Biochemist: A phenylalanine on a loop, beside helices rich in alanine and charged residues, marks this site on LptB, the ATP-binding protein of lipopolysaccharide export in Gammaproteobacteria.

The target sequence is: MAVLSAKNLAKSYKKRKVVTDVSLEVESGQIVGLLGPNGAGKTTSFYMIVGLVPRDEGTITIDNQDISILPMHSRSRLGIGYLPQEASIFRKLSVEDNIMAVLETRQELTREERQDKLEDLLEEFHIQHIRTSAGMALSGGERRRVEIARALAANPQFILLDEPFAGVDPISVNDIKKIIEHLRDRALAC

The starting nanobody is: QVQLVESGGGLVQPGGSLRLSCAASGFSFSEYPGLALGWFRQAPGQGLEAVAAIDSDGEYTYYADSVKGRFTISRDNSKNTLYLQMNSLRAEDTAVYYCAAAILGFFGGGFIPDYWGQGTLVTVSS

Modelled complex:
């Protein structure tokens, strides 16, 4: 069990404080989301945790190891995944190709293992029926499921979800909730 | 506004060389300290294949076994351009080549593209 912890994060732009004092902890099997006014502070907080934006204050650790000064690519290798609010799949590629694009870059996997993982993800997220559909043809709910499956293809230790219900119609919200519960059952920190 | 535009594709004979370029607009490579970049390809009727990828400082590179030793990925952050030098081309290299950018870099050993180019066709034929 691993713990990702962010404590007392702060960030200012041109003397305007965008993130004042944000703390969170995520354990394997926990789901943590940040809620609040649109556009303010939430995304910036996630960016600081993944190393995309430098923090002004605060400390970020994994299992008590301080990673606050590590560059983004080093933090990514520690297994911190992030699903942005406007994650985009490639419109020209099929569902299965979008997922395979990620699996293809995992050097530790054989070709056979990549194919097995693709089939598992398609089944797990109930997207086998759209596996040959182009990304541009997907509904909002279908696209979100593919986006999550794609993020899991990278085998993250933690996954941060930025507004996972944003832009999802009320009928699809329940479907996304089931997916989030499923992620928790995989013992991934979300 | 963010665009990746590939160029340098075309028809070439087996054993030949091509250099693909991918120019970014709407953002600067230097704005994203973890930015990873990569090339993917898809032949007609085939699945997608990752060809090569490169991390933000160039210290980490990935090459598919099928292209290792023949292809070289590089990036010029000052020109906002990603390159793929393709030497000793074979018929099986015929594909549409796509440039891709991962704003958040590599995760858990995987590369998750946020932006894609439109593709450039490379045809290797006598």
């Amino acid at each position: 069990m691993a713990v990702l912890s962010a404590k007392n994060l702060a960030k200012s732009y041109k003397k305007r404080k965008v993130v004042t004092d944000v703390s969170l902890e995520v354990e394997s099997g926990q789901i943590v989301g940040l809620l609040g006014p649109n556009g303010a502070g939430k995304t910036t907080s996630f960016y600081m945790i993944v190393g995309l934006v430098p923090r002004d204050e605060g400390t970020i650790t994994i299992d008590n190891q301080d990673i606050s000064i590590l560059p983004m690519h080093s933090r990514s290798r520690l297994g911190i995944g992030y699903l942005p609010q406007e994650a985009s799949i490639f419109r020209k590629l099929s569902v299965e190709d979008n997922i395979m694009a990620v699996l293809e870059t995992r050097q530790e996997l054989t070709r056979e293992e990549r194919q097995d993982k693709l089939e598992d993800l398609l089944e797990e997220f109930h997207i086998q029926h759209i596996r040959t559909s182009a990304g541009m043809a997907l509904s909002g709910g279908e696209r979100r499921r593919v986006e999550i499956a794609r993020a899991l293809a990278a085998n993250p230790q933690f996954i941060l979800l930025d507004e996972p219900f944003a832009g999802v119609d009320p009928i699809s919200v329940n479907d996304i909730k089931k997916i989030i519960e499923h992620l928790r059952d995989r013992a991934l920190a979300c | 506004q963010v665009q990746l535009v590939e160029s340098g594709g075309g028809l070439v004979q087996p054993g030949g060389s091509l250099r693909l370029s991918c120019a970014a607009s709407g953002f600067s490579f230097s704005e994203y300290p973890g930015l990873a970049l990569g090339w993917f390809r898809q032949a007609p009727g085939q699945g997608l294949e990752a060809v090569a990828a490169i991390d933000s400082d160039g210290e980490y590179t990935y090459y598919a076994d099928s292209v290792k030793g023949r292809f070289t990925i590089s990036r010029d952050n000052s020109k906002n351009t990603l390159y793929l030098q393709m030497n000793s081309l074979r018929a099986e290299d015929t594909a549409v080549y796509y440039c891709a950018a991962a704003i958040l870099g590599f995760f858990g050993g995987g590369f998750i593209p946020d932006y894609w180019g439109q593709g450039t066709l490379v045809t290797v034929s006598s």

How do they meet?

Structural biologist: Every structure and outcome here is predicted, and none is measured. Numbering runs sequentially along each chain, not by an antibody scheme. Binder framework residues Y98 and W116 rest on that phenylalanine, F90, while CDR3 stretches from target L52 to R150.

Biochemist: How does a mutant with G to W at position 34, I to M at 103 and L to F at 104 fare?

Structural biologist: It is predicted to fare worse, so the starting design stays. Binder L104 originally sits against target V50, L52, M72 and Y82, with I103 on L52 and G34 grazing M72 and H73. Added bulk may crowd this patch, but there is no reliable pose to check.

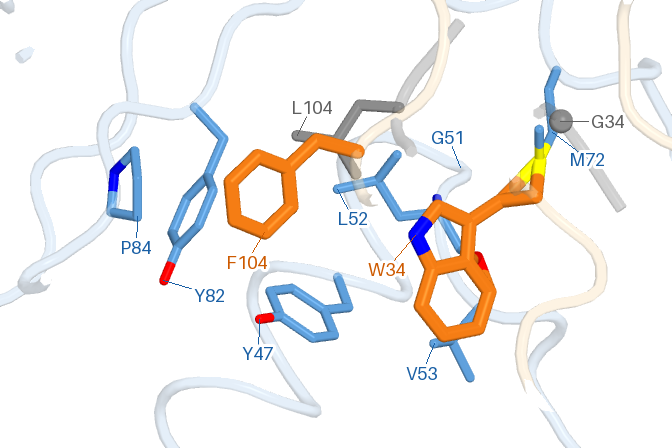
L to F at position 104 and G to W at 34 near target L52, M72 and Y82, with old side chains gray, new ones orange and target residues blue. Here and below, any dashes link polar atoms that lie close in one sampled model; some don't hold up in repeat predictions, and the text doesn't count them.

Biochemist: What do Y to E at position 60, L to E at 104 and F to H at 107 do to affinity?

Structural biologist: They raise predicted affinity greatly, making this the best design so far. In CDR2, position 60 trades a hydrogen bond to target Q107 for a salt bridge with R77. Binder E104 keeps M72 and its backbone bond to S76, and H107 keeps S76 and A154, though both shed other packing. The charge pair plausibly outweighs the losses, but no substitution is isolated.

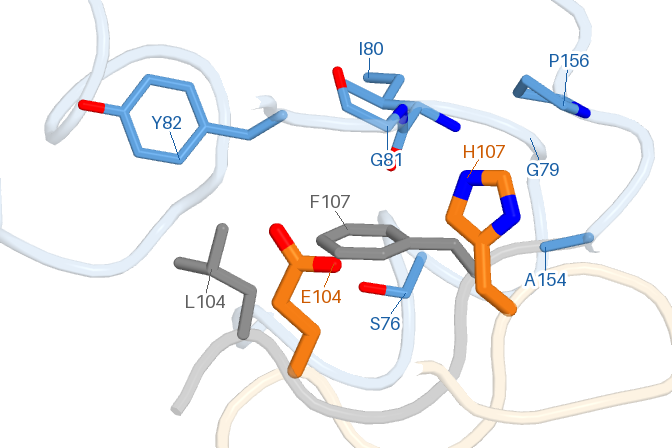
F to H at position 107 and L to E at 104, near target S76, Y82 and A154.

Biochemist: Would P to L at position 33, G to H at 108 and I to V at 112 disrupt binding?

Structural biologist: Yes, severely in the prediction, so they are dropped. Binder I112 reaches target V102, R150, A151 and A154, whereas the shorter valine holds only V102, probably underfilling that hollow. Binder L33 and H108 add little, and G34 loses its backbone bond to target H73.

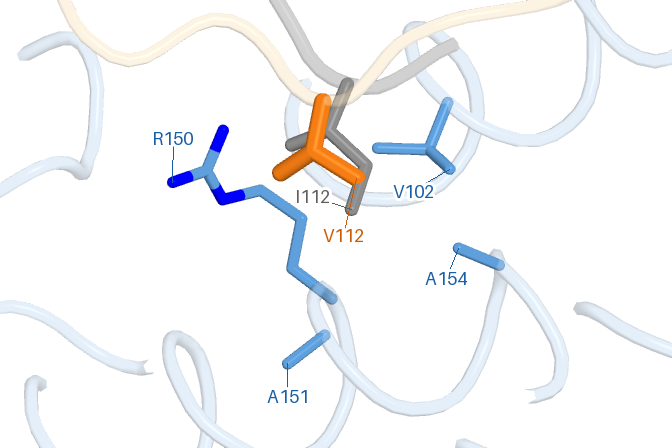
I to V at position 112, among target V102, R150, A151 and A154.

Biochemist: Do Y to D at position 32 and G to T at 110 reduce binding?

Structural biologist: Yes, predicted binding falls sharply, and neither is kept. Binder Y32 only brushes target L52, as G110 does T105 and R106. Such faint contacts don't explain the fall, and the mutant cannot be placed reliably.

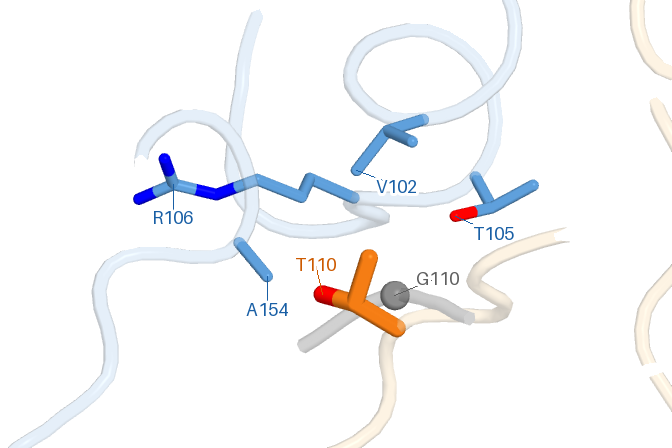
G to T at position 110, near target T105 and R106.

Biochemist: Is a mutant with I to R at position 103 and E to L at 104 stronger or weaker?

Structural biologist: Weaker, by prediction, so binder I103 and E104 stay. Leucine regains target V50 and Y82 but lacks the backbone bond to S76, and arginine merely skims E86 and its surroundings. Binder G34 also loses H73, and H107 loses A154. Restored hydrophobic packing apparently cannot compensate.

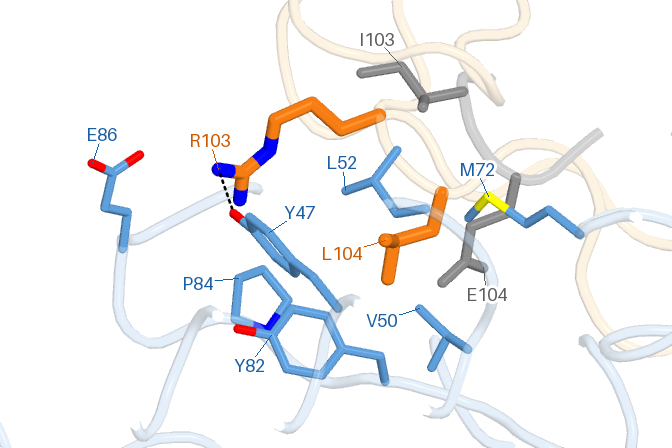
E to L at position 104 and I to R at 103, near target V50, M72, Y82 and E86.

Biochemist: How do F to S at position 106, G to S at 108 and F to T at 111 fare?

Structural biologist: Worse in the model, and they are set aside. Binder T111 holds target T105 as phenylalanine does, S108 adds hydrogen bonds to S76 and N155, and G109 bonds to A154. Position 106 stays peripheral, so the contacts leave the decline unexplained.

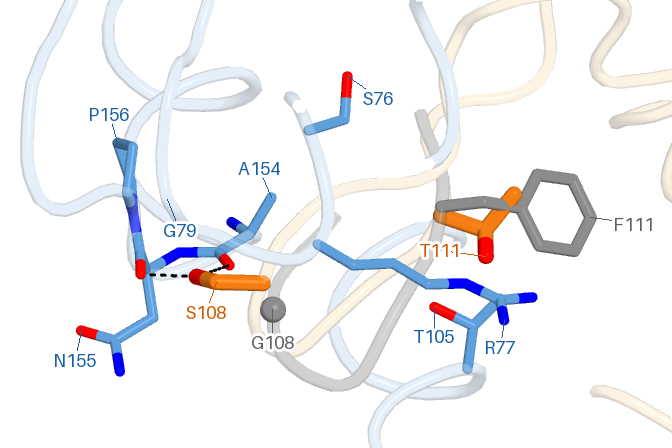
G to S at position 108 and F to T at 111, near target S76, T105 and N155.

Biochemist: Tell me what Y to V at position 32, S to H at 56 and I to F at 112 do to affinity.

Structural biologist: They lower computed affinity and are not retained. Binder H56 gains target H73, but G34 loses its bond there, V32 has no steady partner, and F112 gives up A154. A ring may fit that hollow less well than isoleucine.

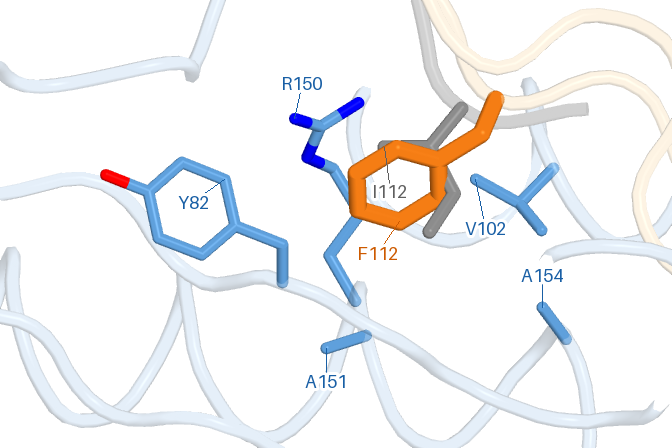
I to F at position 112, among target V102, R150, A151 and A154.

Biochemist: Would Y to S at position 62 and G to K at 108 disrupt binding?

Structural biologist: No, they enhance predicted binding, and both enter the best design so far. Binder S62 still touches target Q107. Where glycine hardly meets the target, K108 lies along L78 and G79 and hydrogen-bonds to Q157. Lysine's long chain and polar tip seem suited to this, though serine may contribute too.

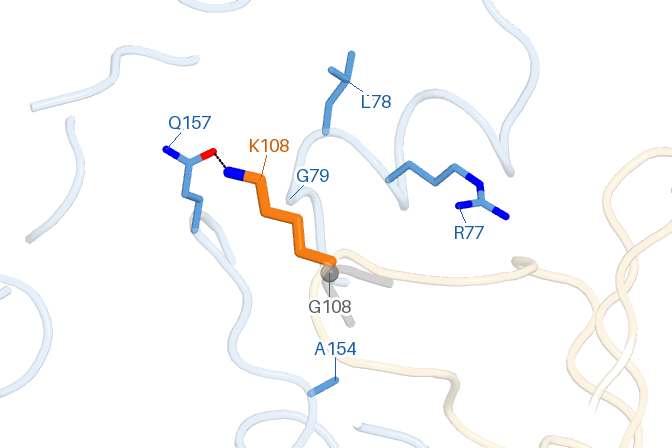
G to K at position 108, near target L78, G79 and Q157.

Biochemist: Do G to T at position 105 and P to L at 113 reduce binding?

Structural biologist: Yes, a large reduction is predicted, so both are discarded. Beforehand, binder G105 grazes target H73, and the P113 backbone bonds to R150. Replacing glycine and proline may reshape CDR3, but the mutant's placement is uncertain.

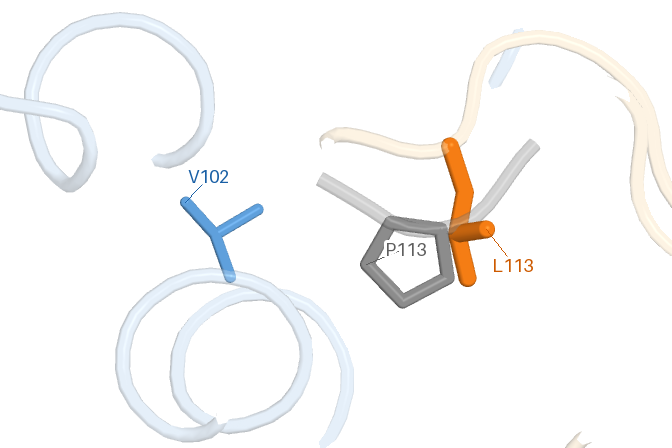
P to L at position 113, near target V102.

Biochemist: Is binding stronger or weaker with G to L at position 34, K to E at 108 and G to A at 109?

Structural biologist: It is expected to be far weaker, and none carries forward. Binder G34 and G109 make backbone bonds to target H73 and A154, close approaches that side chains could obstruct. Glutamate also reverses the charge facing target Q157. Without a dependable pose, these remain guesses.

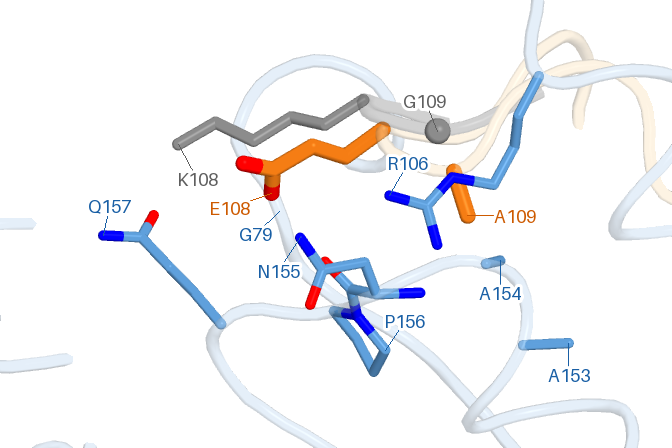
K to E at position 108 and G to A at 109, laid onto the earlier design's pose near target A154 and Q157.

Biochemist: How does the mutant with S to T at position 62, G to V at 109 and F to R at 111 compare?

Structural biologist: It fares far worse in the prediction and is dropped. Branched valine could hinder the backbone bond to target A154, arginine replaces a ring lying on T105, and threonine adds bulk by Q107. No trustworthy structure separates these possibilities.

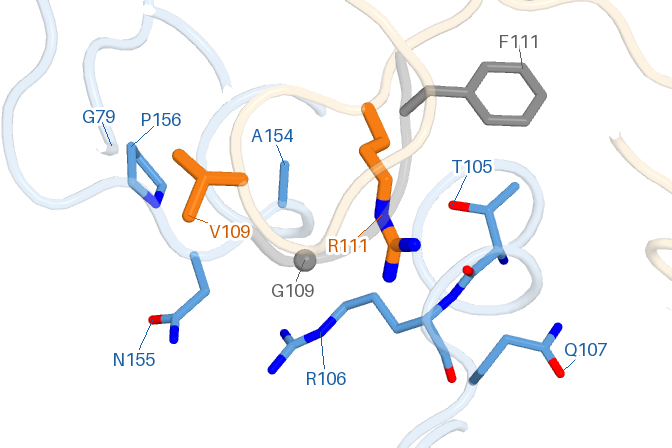
G to V at position 109 and F to R at 111, laid onto the earlier design's pose near target T105 and A154.

Biochemist: What happens to affinity with P to A at position 33, P to S at 113 and D to N at 114?

Structural biologist: Modelled affinity drops steeply, so the best design so far stands. Binder P33 and D114 only skim target H73 and S88, while P113 bonds to R150. Losing proline's rigidity might loosen the loops, though the new contacts are unresolved.

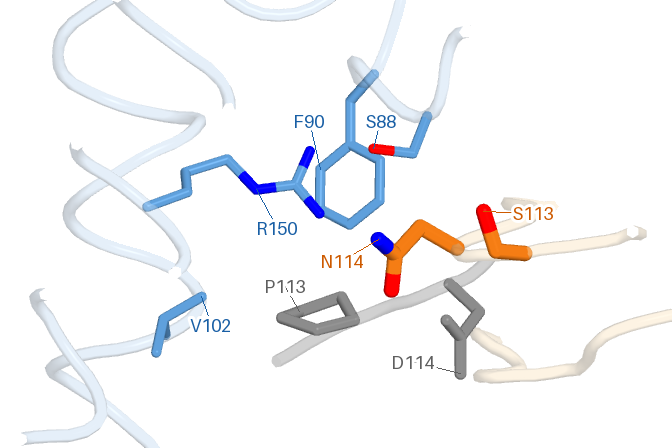
D to N at position 114 and P to S at 113, near target S88, F90 and R150.

Biochemist: Would G to S at position 34, H to Y at 107 and F to Y at 111 disrupt binding?

Structural biologist: Yes, predicted binding weakens, and they are left out. Binder S34 bonds to target M72 and H73, Y107 adds G81, and Y111 keeps T105. However, binder K108 loses G79 and Q157, which may cost more than those gains repay.

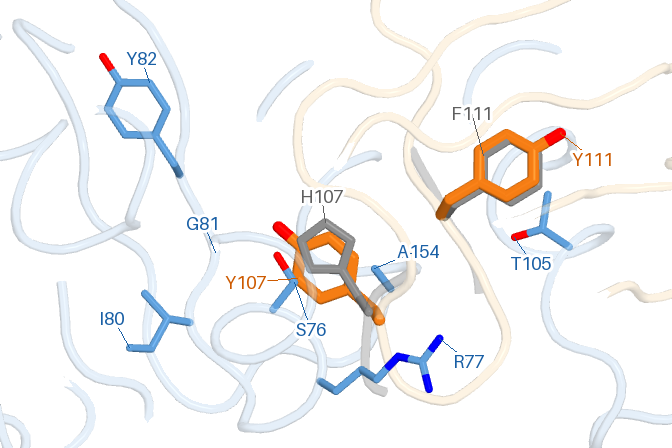
H to Y at position 107 and F to Y at 111, near target S76, G81 and T105.

Biochemist: Do G to A at position 109, G to R at 110 and F to Y at 111 reduce binding?

Structural biologist: Yes, heavily according to the model, so none is adopted. This CDR3 stretch runs between target A154 and T105, and its glycines may allow a bend that other residues resist. The mutant has no clear pose to confirm that.

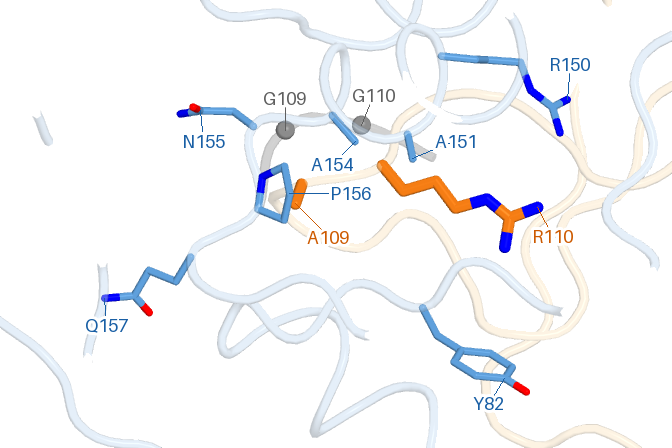
G to A at position 109 and G to R at 110, laid onto the earlier design's pose near target R150 and A154.

Biochemist: Is the binder stronger or weaker with G to T at position 105 and K to E at 108?

Structural biologist: Far weaker, as computed, and both are rejected. Glutamate cannot donate lysine's hydrogen bond to target Q157, and threonine may crowd the loop near H73. Either could matter, as the mutant's geometry is uncertain.

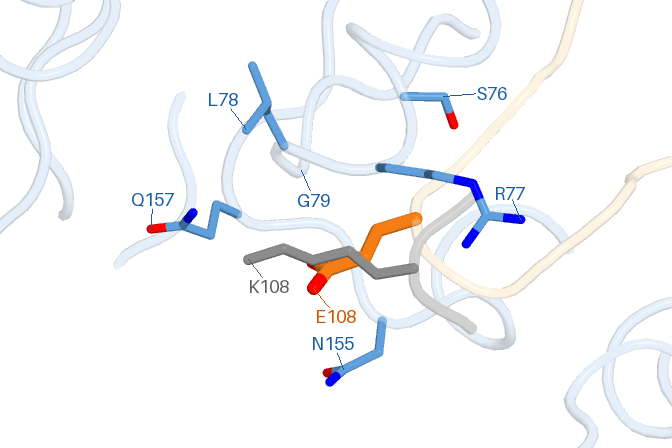
K to E at position 108, near target L78, G79 and Q157.

Biochemist: Which design is best overall?

Structural biologist: The one carrying E60, S62, E104, H107 and K108. It is predicted to bind far better than the start, with a confidently modelled interface.

Its sequence is: QVQLVESGGGLVQPGGSLRLSCAASGFSFSEYPGLALGWFRQAPGQGLEAVAAIDSDGEETSYADSVKGRFTISRDNSKNTLYLQMNSLRAEDTAVYYCAAAIEGFHKGGFIPDYWGQGTLVTVSS

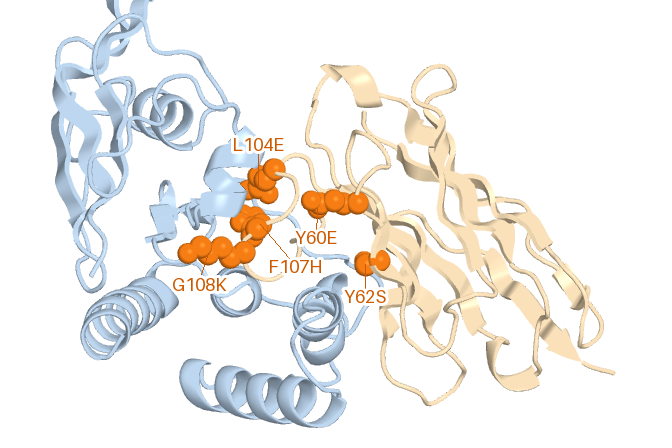
The final complex, with the target pale blue, the binder pale orange and side chains that differ from the start as orange spheres.

Biochemist: What does this target want from a binder?

Structural biologist: The predictions favor an acid at binder position 60 facing target R77, lysine at 108 reaching Q157, and polar E104 and H107 beside S76, although these arrive in groups. They also favor isoleucine at 112 against target V102 and A154, with proline at 113 bonding to R150. The hydrophobic framework residues F40, L48, Y98 and W116, never varied here, cover target F90, L93, A101 and T105.

Mutants that resize binder position 112, put an acid at 108, replace P113 or add side chains to the glycines at 34, 105, 109 or 110 are all predicted to bind less well, always alongside other substitutions. Extra contacts alone are no reason to disturb those positions.